Scientist: What surface does this nanobody cover on its target, a bacterial YdhG-like domain-containing protein?

The target sequence is MKSPKFNSVEEYLASLDPTKERTLRSVIDLILTQFPELESKMSWNVPNIHRNGKYVVGVCAYKHHLTFSPWSFRVIENFKVRLGKFVLFKNCFQIPVDWEIDEELVKDLVRARLAELD

The starting nanobody is QVQLVESGGGLVQAGGSLRLSCAASGFTSDYYVRHWYRQAPGKEREWVAAISTFDGSRHYADSVKGRFTISRDNAKNTVYLQMNSLKPEDTAVYYCNVEVLVGPFHIKEYWGQGTQVTVSA

Here is the predicted structure of the unmutated complex.
Amino acid sequence: MKSPKFNSVEEYLASLDPTKERTLRSVIDLILTQFPELESKMSWNVPNIHRNGKYVVGVCAYKHHLTFSPWSFRVIENFKVRLGKFVLFKNCFQIPVDWEIDEELVKDLVRARLAELD
Amino acid sequence: QVQLVESGGGLVQAGGSLRLSCAASGFTSDYYVRHWYRQAPGKEREWVAAISTFDGSRHYADSVKGRFTISRDNAKNTVYLQMNSLKPEDTAVYYCNVEVLVGPFHIKEYWGQGTQVTVSA
């Protein structure tokens, strides 16, 4: 399926229905606030968060769910028990469009990915 | 490319059972997530169940937990939805859906054409 080209994370988020926009914005804002060395940008036409050009988190929205990726199959494997309520792919998992953000889980996933990059 | 063929729909009395099948072809060696969705007349399409081939986990909507079971047969590349204790509220077109990981974390989805399930009172 072809999506419109988005030129910024804000343009991408503004294209979503309000529930998805709120949820993804909250996830992105949490990460950027808690890890100020990270930056957001568009890559592969979806929001990504990176440190010095190395990807840390990617997110995107689909019709019925959202997707969160820590950019690592090893991080997903190591977190399988904590991710047990989510539908998993090799290197990402699906979250509800109106997810009550599990802030500690998100922060721990980011920390684990950053540890791989160090 | 991925193709999906659904079967097993039909008319059944309340309390009865049906087994839906979704045969898939065209998959690569990557892991996939298989879903069932349903759409009743005049309602939004709703998620019913999922099975991840990455870790074998199964997930269900609250409205079907304990009554429906999703399973797979890897040799036939087929996913099943066993529907027991059916209620008139389960009447819907049931769709199978496959989500394929196609980039670093991007997902491409494929839909079947649906199979009608009608549960009479």
């Amino acid at each position: 399926m072809k999506s419109p080209k988005f030129n910024s994370v804000e343009e991408y988020l503004a294209s979503l229905d309000p529930t998805k926009e709120r949820t993804l914005r909250s996830v992105i804002d949490l990460i950027l606030t808690q890890f100020p060395e990270l930056e957001s940008k568009m890559s592969w036409n979806v929001p990504n968060i990176h440190r010095n050009g190395k990807y840390v988190v990617g997110v995107c929205a689909y019709k019925h769910h959202l997707t969160f990726s820590p950019w690592s199959f090893r991080v997903i494997e190591n977190f399988k028990v904590r991710l047990g309520k989510f539908v998993l792919f090799k290197n990402c998992f699906q979250i509800p469009v109106d997810w009550e953000i599990d802030e500690e889980l998100v922060k721990d996933l980011v920390r684990a990915r950053l540890a791989e990059l160090d | 490319q991925v193709q999906l063929v659904e079967s097993g729909g039909g008319l059944v009395q309340a309390g009865g059972s049906l087994r839906l099948s979704c045969a898939a072809s065209g998959f690569t060696s990557d892991y996939y997530v298989r879903h069932w969705y349903r759409q009743a007349p005049g309602k939004e399409r709703e998620w019913v169940a999922a099975i991840s081939t990455f870790d074998g986990s199964r997930h269900y909507a609250d409205s079907v937990k304990g009554r429906f079971t999703i399973s797979r047969d890897n040799a036939k590349n087929t996913v099943y939805l066993q529907m027991n204790s059916l209620k008139p509220e389960d009447t819907a077109v049931y769709y199978c859906n496959v989500e394929v990981l196609v980039g670093p974390f991007h997902i491409k989805e494929y839909w079947g054409q649906g199979t009608q399930v009608t549960v009479s009172a």

Colleague: Mostly loops and neighbouring strands, rich in aromatic residues. Numbering each chain sequentially, the binder's CDR1 and CDR2 meet the target loop around Val87 to Lys90, while CDR3 reaches a patch lined by Trp44, Val46 and Trp71. All structures and binding effects here are computed, not measured.

Scientist: How does the F105K variant bind compared with the starting design?

Colleague: It is predicted to bind more weakly. In CDR3, Phe105 nestles among target Val46, Cys60 and Trp71, whereas lysine cannot be placed reliably. Burying a charge in this largely nonpolar patch is probably costly.

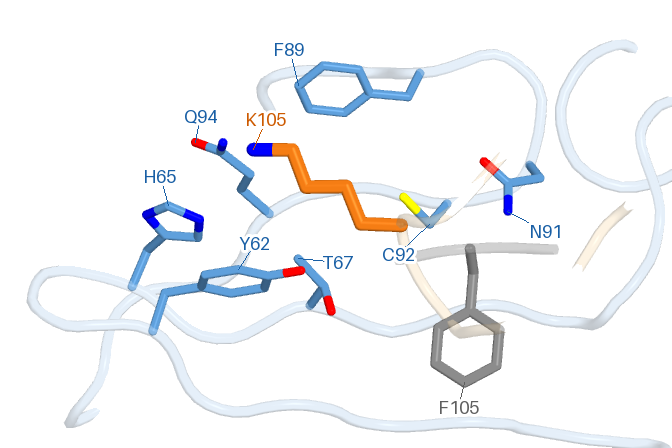
F105K is shown with the old side chain gray, the new one orange and target residues, including Tyr62, Phe89 and Cys92, blue. The close-ups each come from a single predicted structure, whose polar contacts are dashed; the description keeps to bonds found in a majority of the models.

Scientist: Can Y31N+F105I be regarded as beneficial?

Colleague: Yes, the predicted gain is large, and this becomes the current lead. In CDR1, Tyr31 only grazes target Lys90, but Asn31 rests against Phe89 and Lys90 and hydrogen-bonds to Asn91 and the Lys90 backbone. Ile105 keeps target Val46 and Trp71 and adds Trp44, while binder Asp30 gains a salt bridge to Lys90. This trial alone cannot divide the credit.

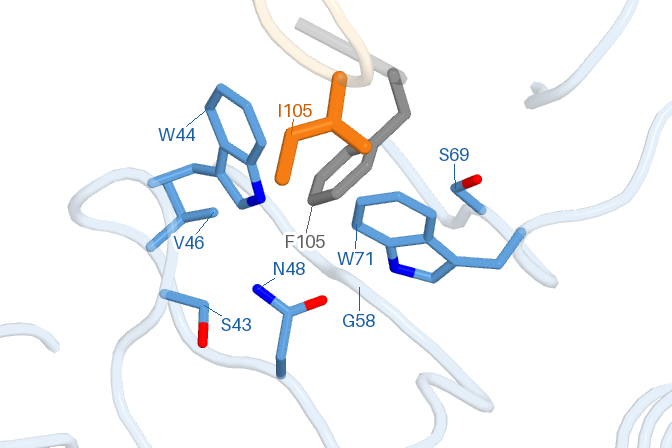
F105I is shown with target Trp44, Val46 and Trp71.

Scientist: What is the expected outcome of N31D?

Colleague: Binding is likely impaired relative to the current lead. Aspartate keeps the bond to the target's Lys90 backbone but loses Asn91, and binder Asp30 loses its salt bridge. Adjacent negative charges may unsettle this arrangement.

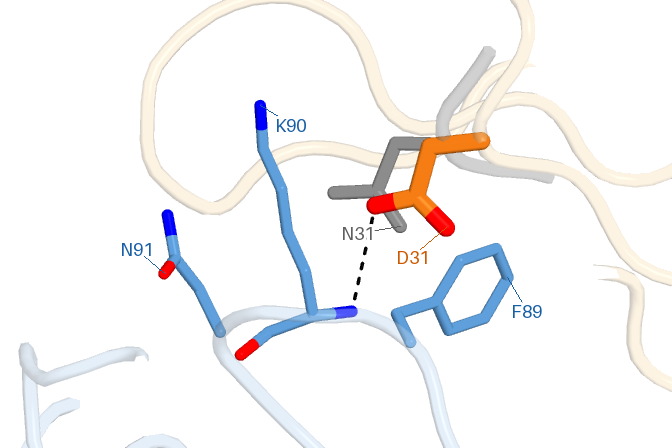
N31D is shown with target Phe89, Lys90 and Asn91.

Scientist: How does N31D+F54G compare with the current lead?

Colleague: Its predicted binding is far weaker. Asp31 again misses target Asn91. In CDR2, Phe54 spans the target's helix at Ile76, Glu77 and Lys80 and its loop at Leu88 to Lys90, while glycine makes no lasting contact. Since N31D alone costs less, glycine probably adds to the damage.

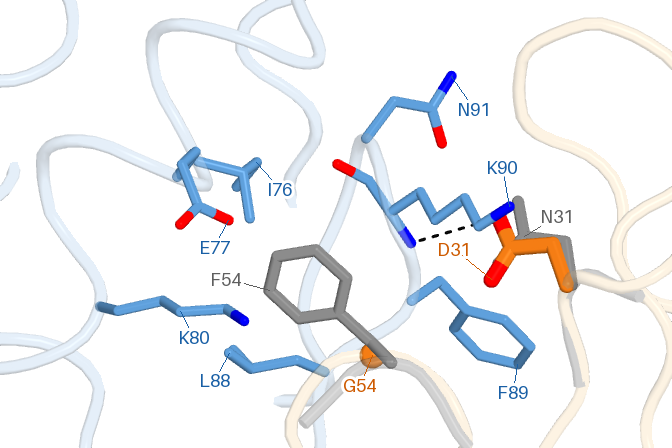
N31D+F54G is shown with target Ile76, Glu77, Lys80 and Leu88 to Asn91.

Scientist: Does Y32W help engage the target?

Colleague: No, it is predicted to be detrimental. Either ring at this CDR1 position only brushes target Phe89, but binder Asp30 loses its salt bridge and Asn31 its bond to Asn91. The larger ring may displace its neighbours.

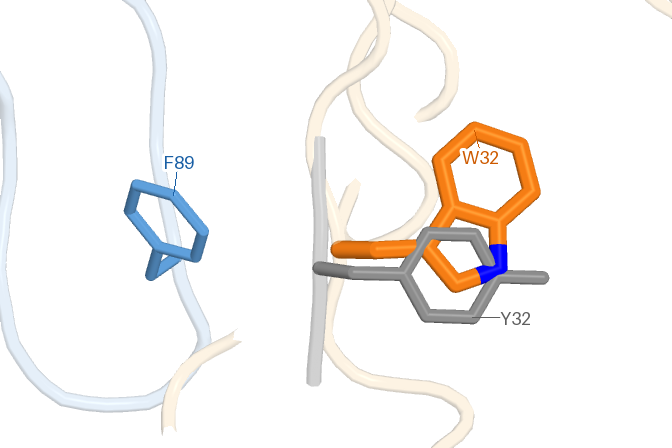
Y32W is shown with target Phe89.

Scientist: What should we expect from F54P?

Colleague: Binding is likely comparable, so the current lead stays. Proline retains target Phe89 and Lys90 while giving up Leu88 and the helix, which suggests the helix contacts are dispensable.

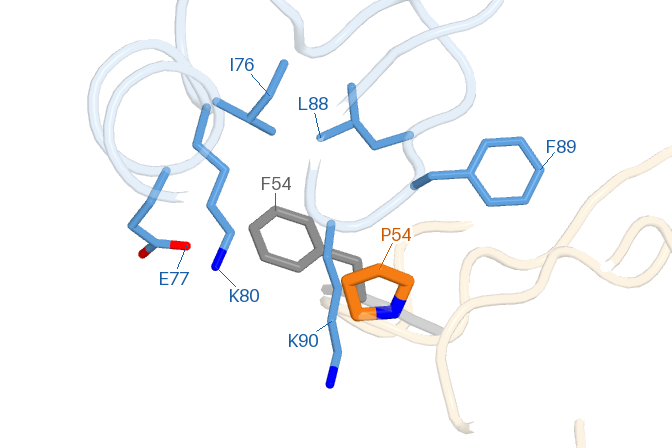
F54P is shown with target Ile76, Glu77, Lys80 and Leu88 to Lys90.

Scientist: And how does F54L bind?

Colleague: About as well as the current lead, by prediction, so Phe54 stays. Leucine touches target Leu88 and Lys90. A smaller nonpolar side chain seems sufficient if it still reaches that loop.

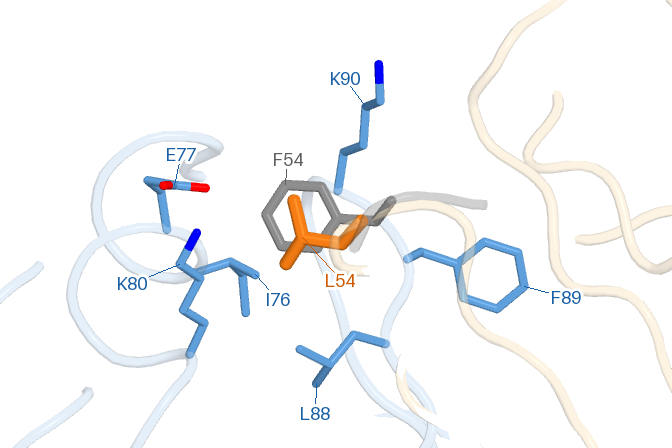
F54L is shown with target Ile76, Glu77, Lys80 and Leu88 to Lys90.

Scientist: Is S52M beneficial?

Colleague: No, it is predicted to be strongly detrimental. Ser52 in CDR2 hydrogen-bonds to the backbone of target Leu88. Methionine's placement is uncertain, but it lacks the hydroxyl and may be too long for the space.

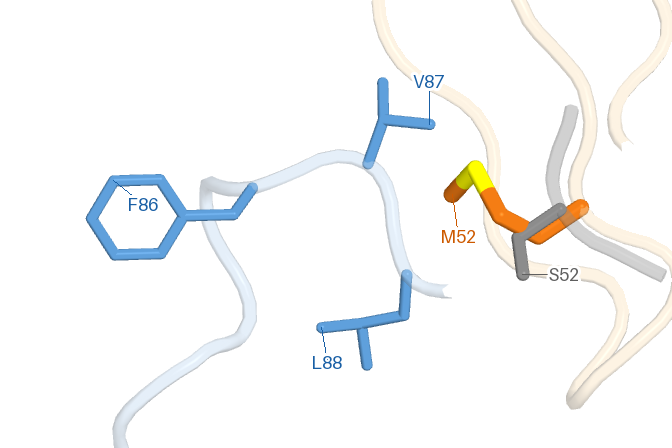
S52M is shown with target Phe86, Val87 and Leu88.

Scientist: What is the outlook for S52I?

Colleague: Binding is expected to be greatly impaired. Isoleucine touches target Val87 and Leu88 but loses the hydrogen bond, and binder His59 loses its hold on Phe86 and Val87. Nonpolar bulk seems a poor replacement for a small polar group here.

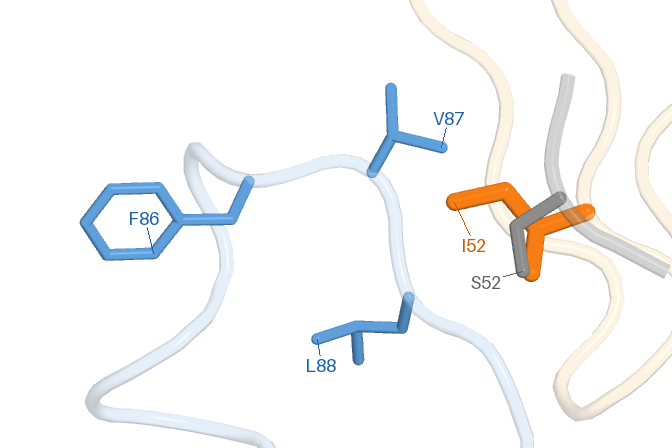
S52I is shown with target Phe86, Val87 and Leu88.

Scientist: How does the E109S variant compare?

Colleague: It is predicted to bind more tightly and becomes the current lead. Neither glutamate nor serine at this CDR3 position touches the target consistently, so the contacts do not explain the gain.

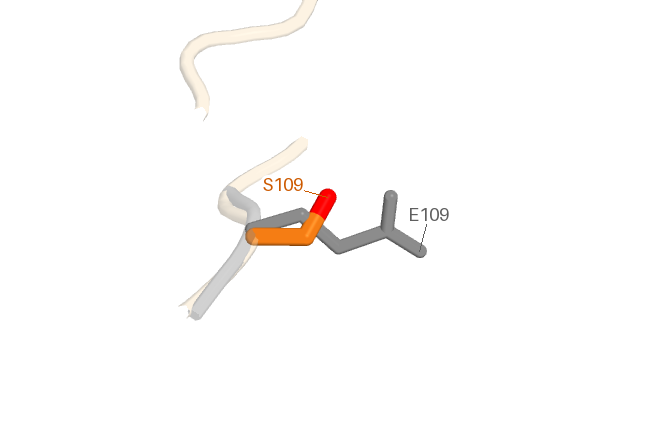
E109S is shown with no target residue close enough to draw.

Scientist: Can L101Y+H106F be considered helpful?

Colleague: No, the modelled effect is detrimental. In CDR3, Tyr101 keeps leucine's contact with target Asn91 but loses Phe89. Phe106 lies against target Trp44, Val46 and Cys60 but cannot make histidine's hydrogen bond to the Trp44 backbone. Binder Pro104 also loses its backbone bond to Asn91. Either substitution could be responsible.

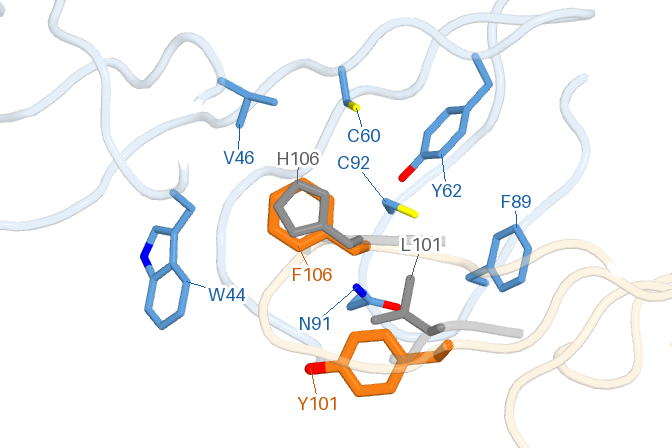
L101Y+H106F is shown with target Trp44, Val46, Cys60, Phe89 and Asn91.

Scientist: What outcome is expected for N31Q?

Colleague: Predicted binding is impaired. Glutamine keeps the bond to the target's Lys90 backbone but loses Phe89 and Asn91, and binder Asp30's salt bridge disappears. The amide apparently fits better at asparagine's shorter reach.

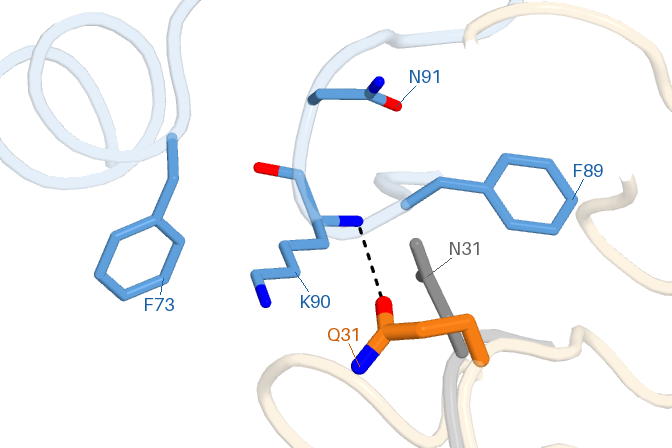
N31Q is shown with target Phe73, Phe89, Lys90 and Asn91.

Scientist: How does S52R+E99D bind relative to the current lead?

Colleague: Far more weakly, according to the prediction. In the current lead, Ser52 bonds to the target's Leu88 backbone, and Glu99 in CDR3 to target His65 and Gln94. Neither replacement has a dependable position. Arginine may crowd the loop and aspartate may fall short, but their effects cannot be separated.

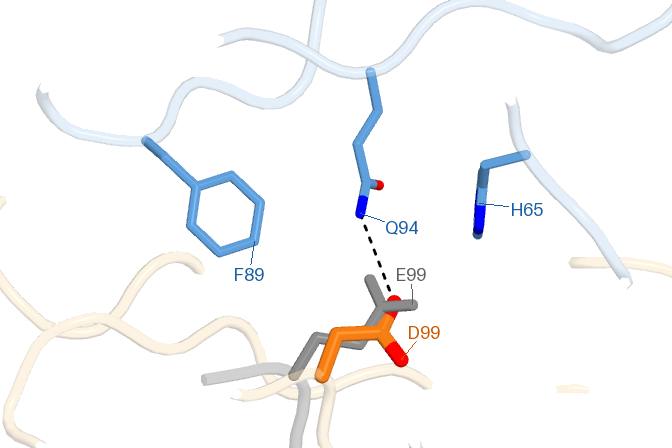
E99D is shown with target His65, Phe89 and Gln94.

Scientist: Does Y32N+F54G benefit binding?

Colleague: No, the computed loss is large. Asn32, like tyrosine, only skims target Phe89, while Gly54 gives up both helix and loop contacts. Glycine is a plausible cause, though no trial tests it alone.

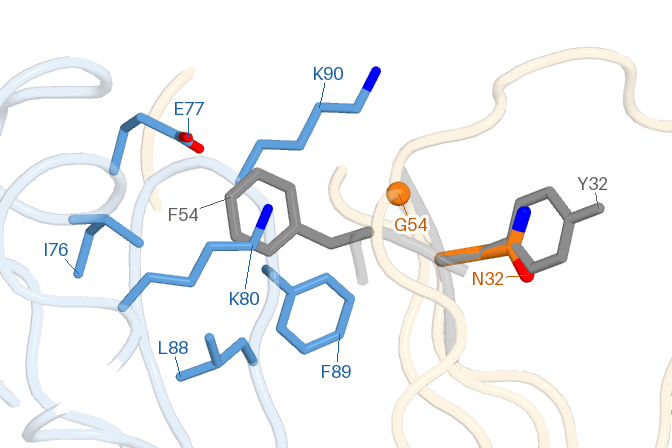
Y32N+F54G is shown with target Ile76, Glu77, Lys80 and Leu88 to Lys90.

Scientist: What is the prediction for V33P?

Colleague: Binding is expected to be severely impaired. Proline retains valine's contacts with target Val87 and Phe89, but binder Asn31 loses Phe89 and the Lys90 backbone bond, and Asp30 its salt bridge. Proline's constrained backbone probably reshapes CDR1.

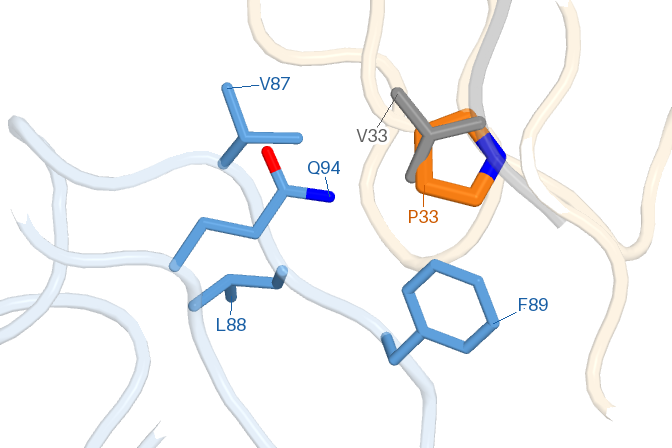
V33P is shown with target Val87, Leu88, Phe89 and Gln94.

Scientist: How does the L101M variant bind?

Colleague: It is predicted to bind more tightly and becomes the current lead. Methionine meets target Phe89 and Asn91 just as leucine does, while binder His106 loses its packing against Trp44. The flexible chain may fit better, but the contacts alone do not explain the gain.

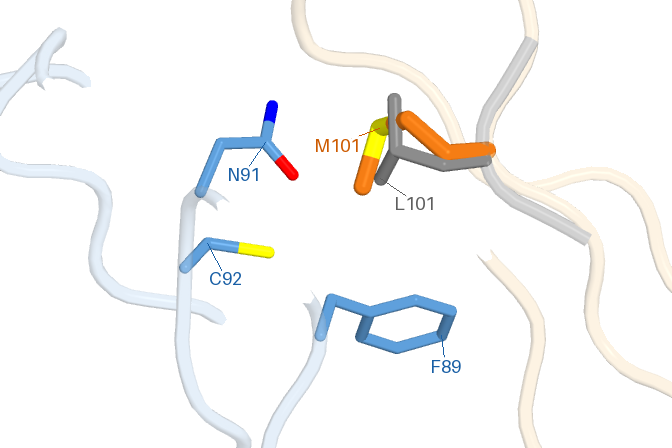
L101M is shown with target Phe89, Asn91 and Cys92.

Scientist: Can I105F be regarded as beneficial?

Colleague: No, it is predicted to be strongly detrimental. Phenylalanine keeps target Val46, Gly58 and Ser69 and bonds through its backbone to Tyr62, but loses Trp44 and Trp71. Binder His106 also loses its bond to the Trp44 backbone. Compact isoleucine seems to suit this patch better, so it probably contributes to the gain from Y31N+F105I.

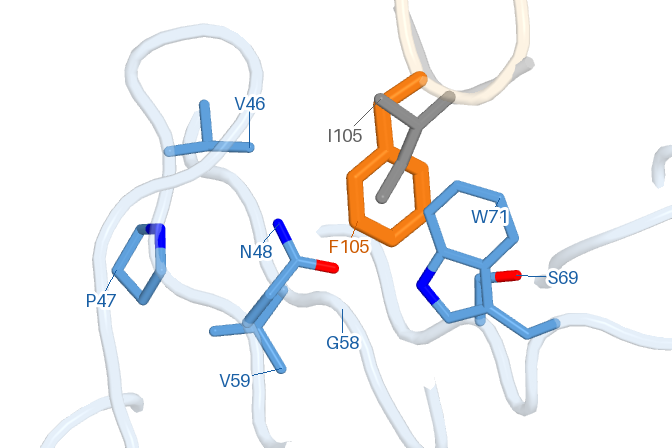
I105F is shown with target Val46, Gly58, Ser69 and Trp71.

Scientist: Which design comes out best overall?

Colleague: The one carrying Y31N+L101M+F105I+E109S. It is predicted to bind far better than the start, with a confidently modelled interface.

Its sequence is QVQLVESGGGLVQAGGSLRLSCAASGFTSDNYVRHWYRQAPGKEREWVAAISTFDGSRHYADSVKGRFTISRDNAKNTVYLQMNSLKPEDTAVYYCNVEVMVGPIHIKSYWGQGTQVTVSA

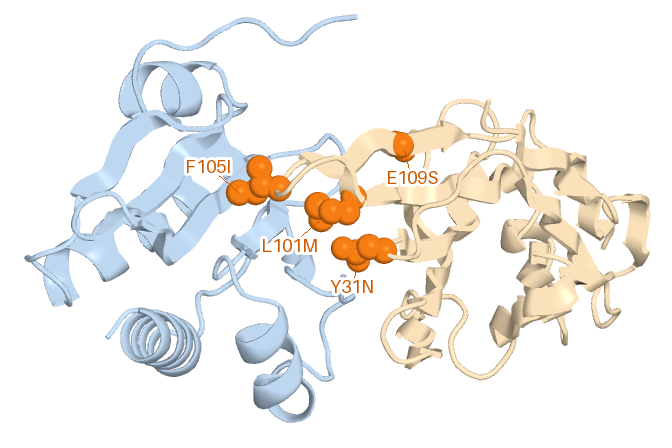
The final complex is shown with the target pale blue, the binder pale orange and the side chains of Y31N+L101M+F105I+E109S as orange spheres.

Scientist: So what does this target want from a binder?

Colleague: Along the target loop from Val87 to Asn91, the predictions favor precisely placed polar groups on the binder: Asp30 for the salt bridge, a short neutral amide at 31 and a small hydroxyl at 52. Nonpolar support comes from Val33, Met101 and position 54, where phenylalanine, leucine and proline serve about equally.

In CDR3, they favor branched, nonpolar Ile105 against target Trp44 and Trp71, and serine over glutamate at 109 for unclear reasons. Binder Glu99 and His106 supply hydrogen bonds that seem worth keeping, though neither is changed alone. The predictions argue against lysine or phenylalanine at 105, aspartate or glutamine at 31, tryptophan at 32, proline at 33, bulk at 52 and probably glycine at 54.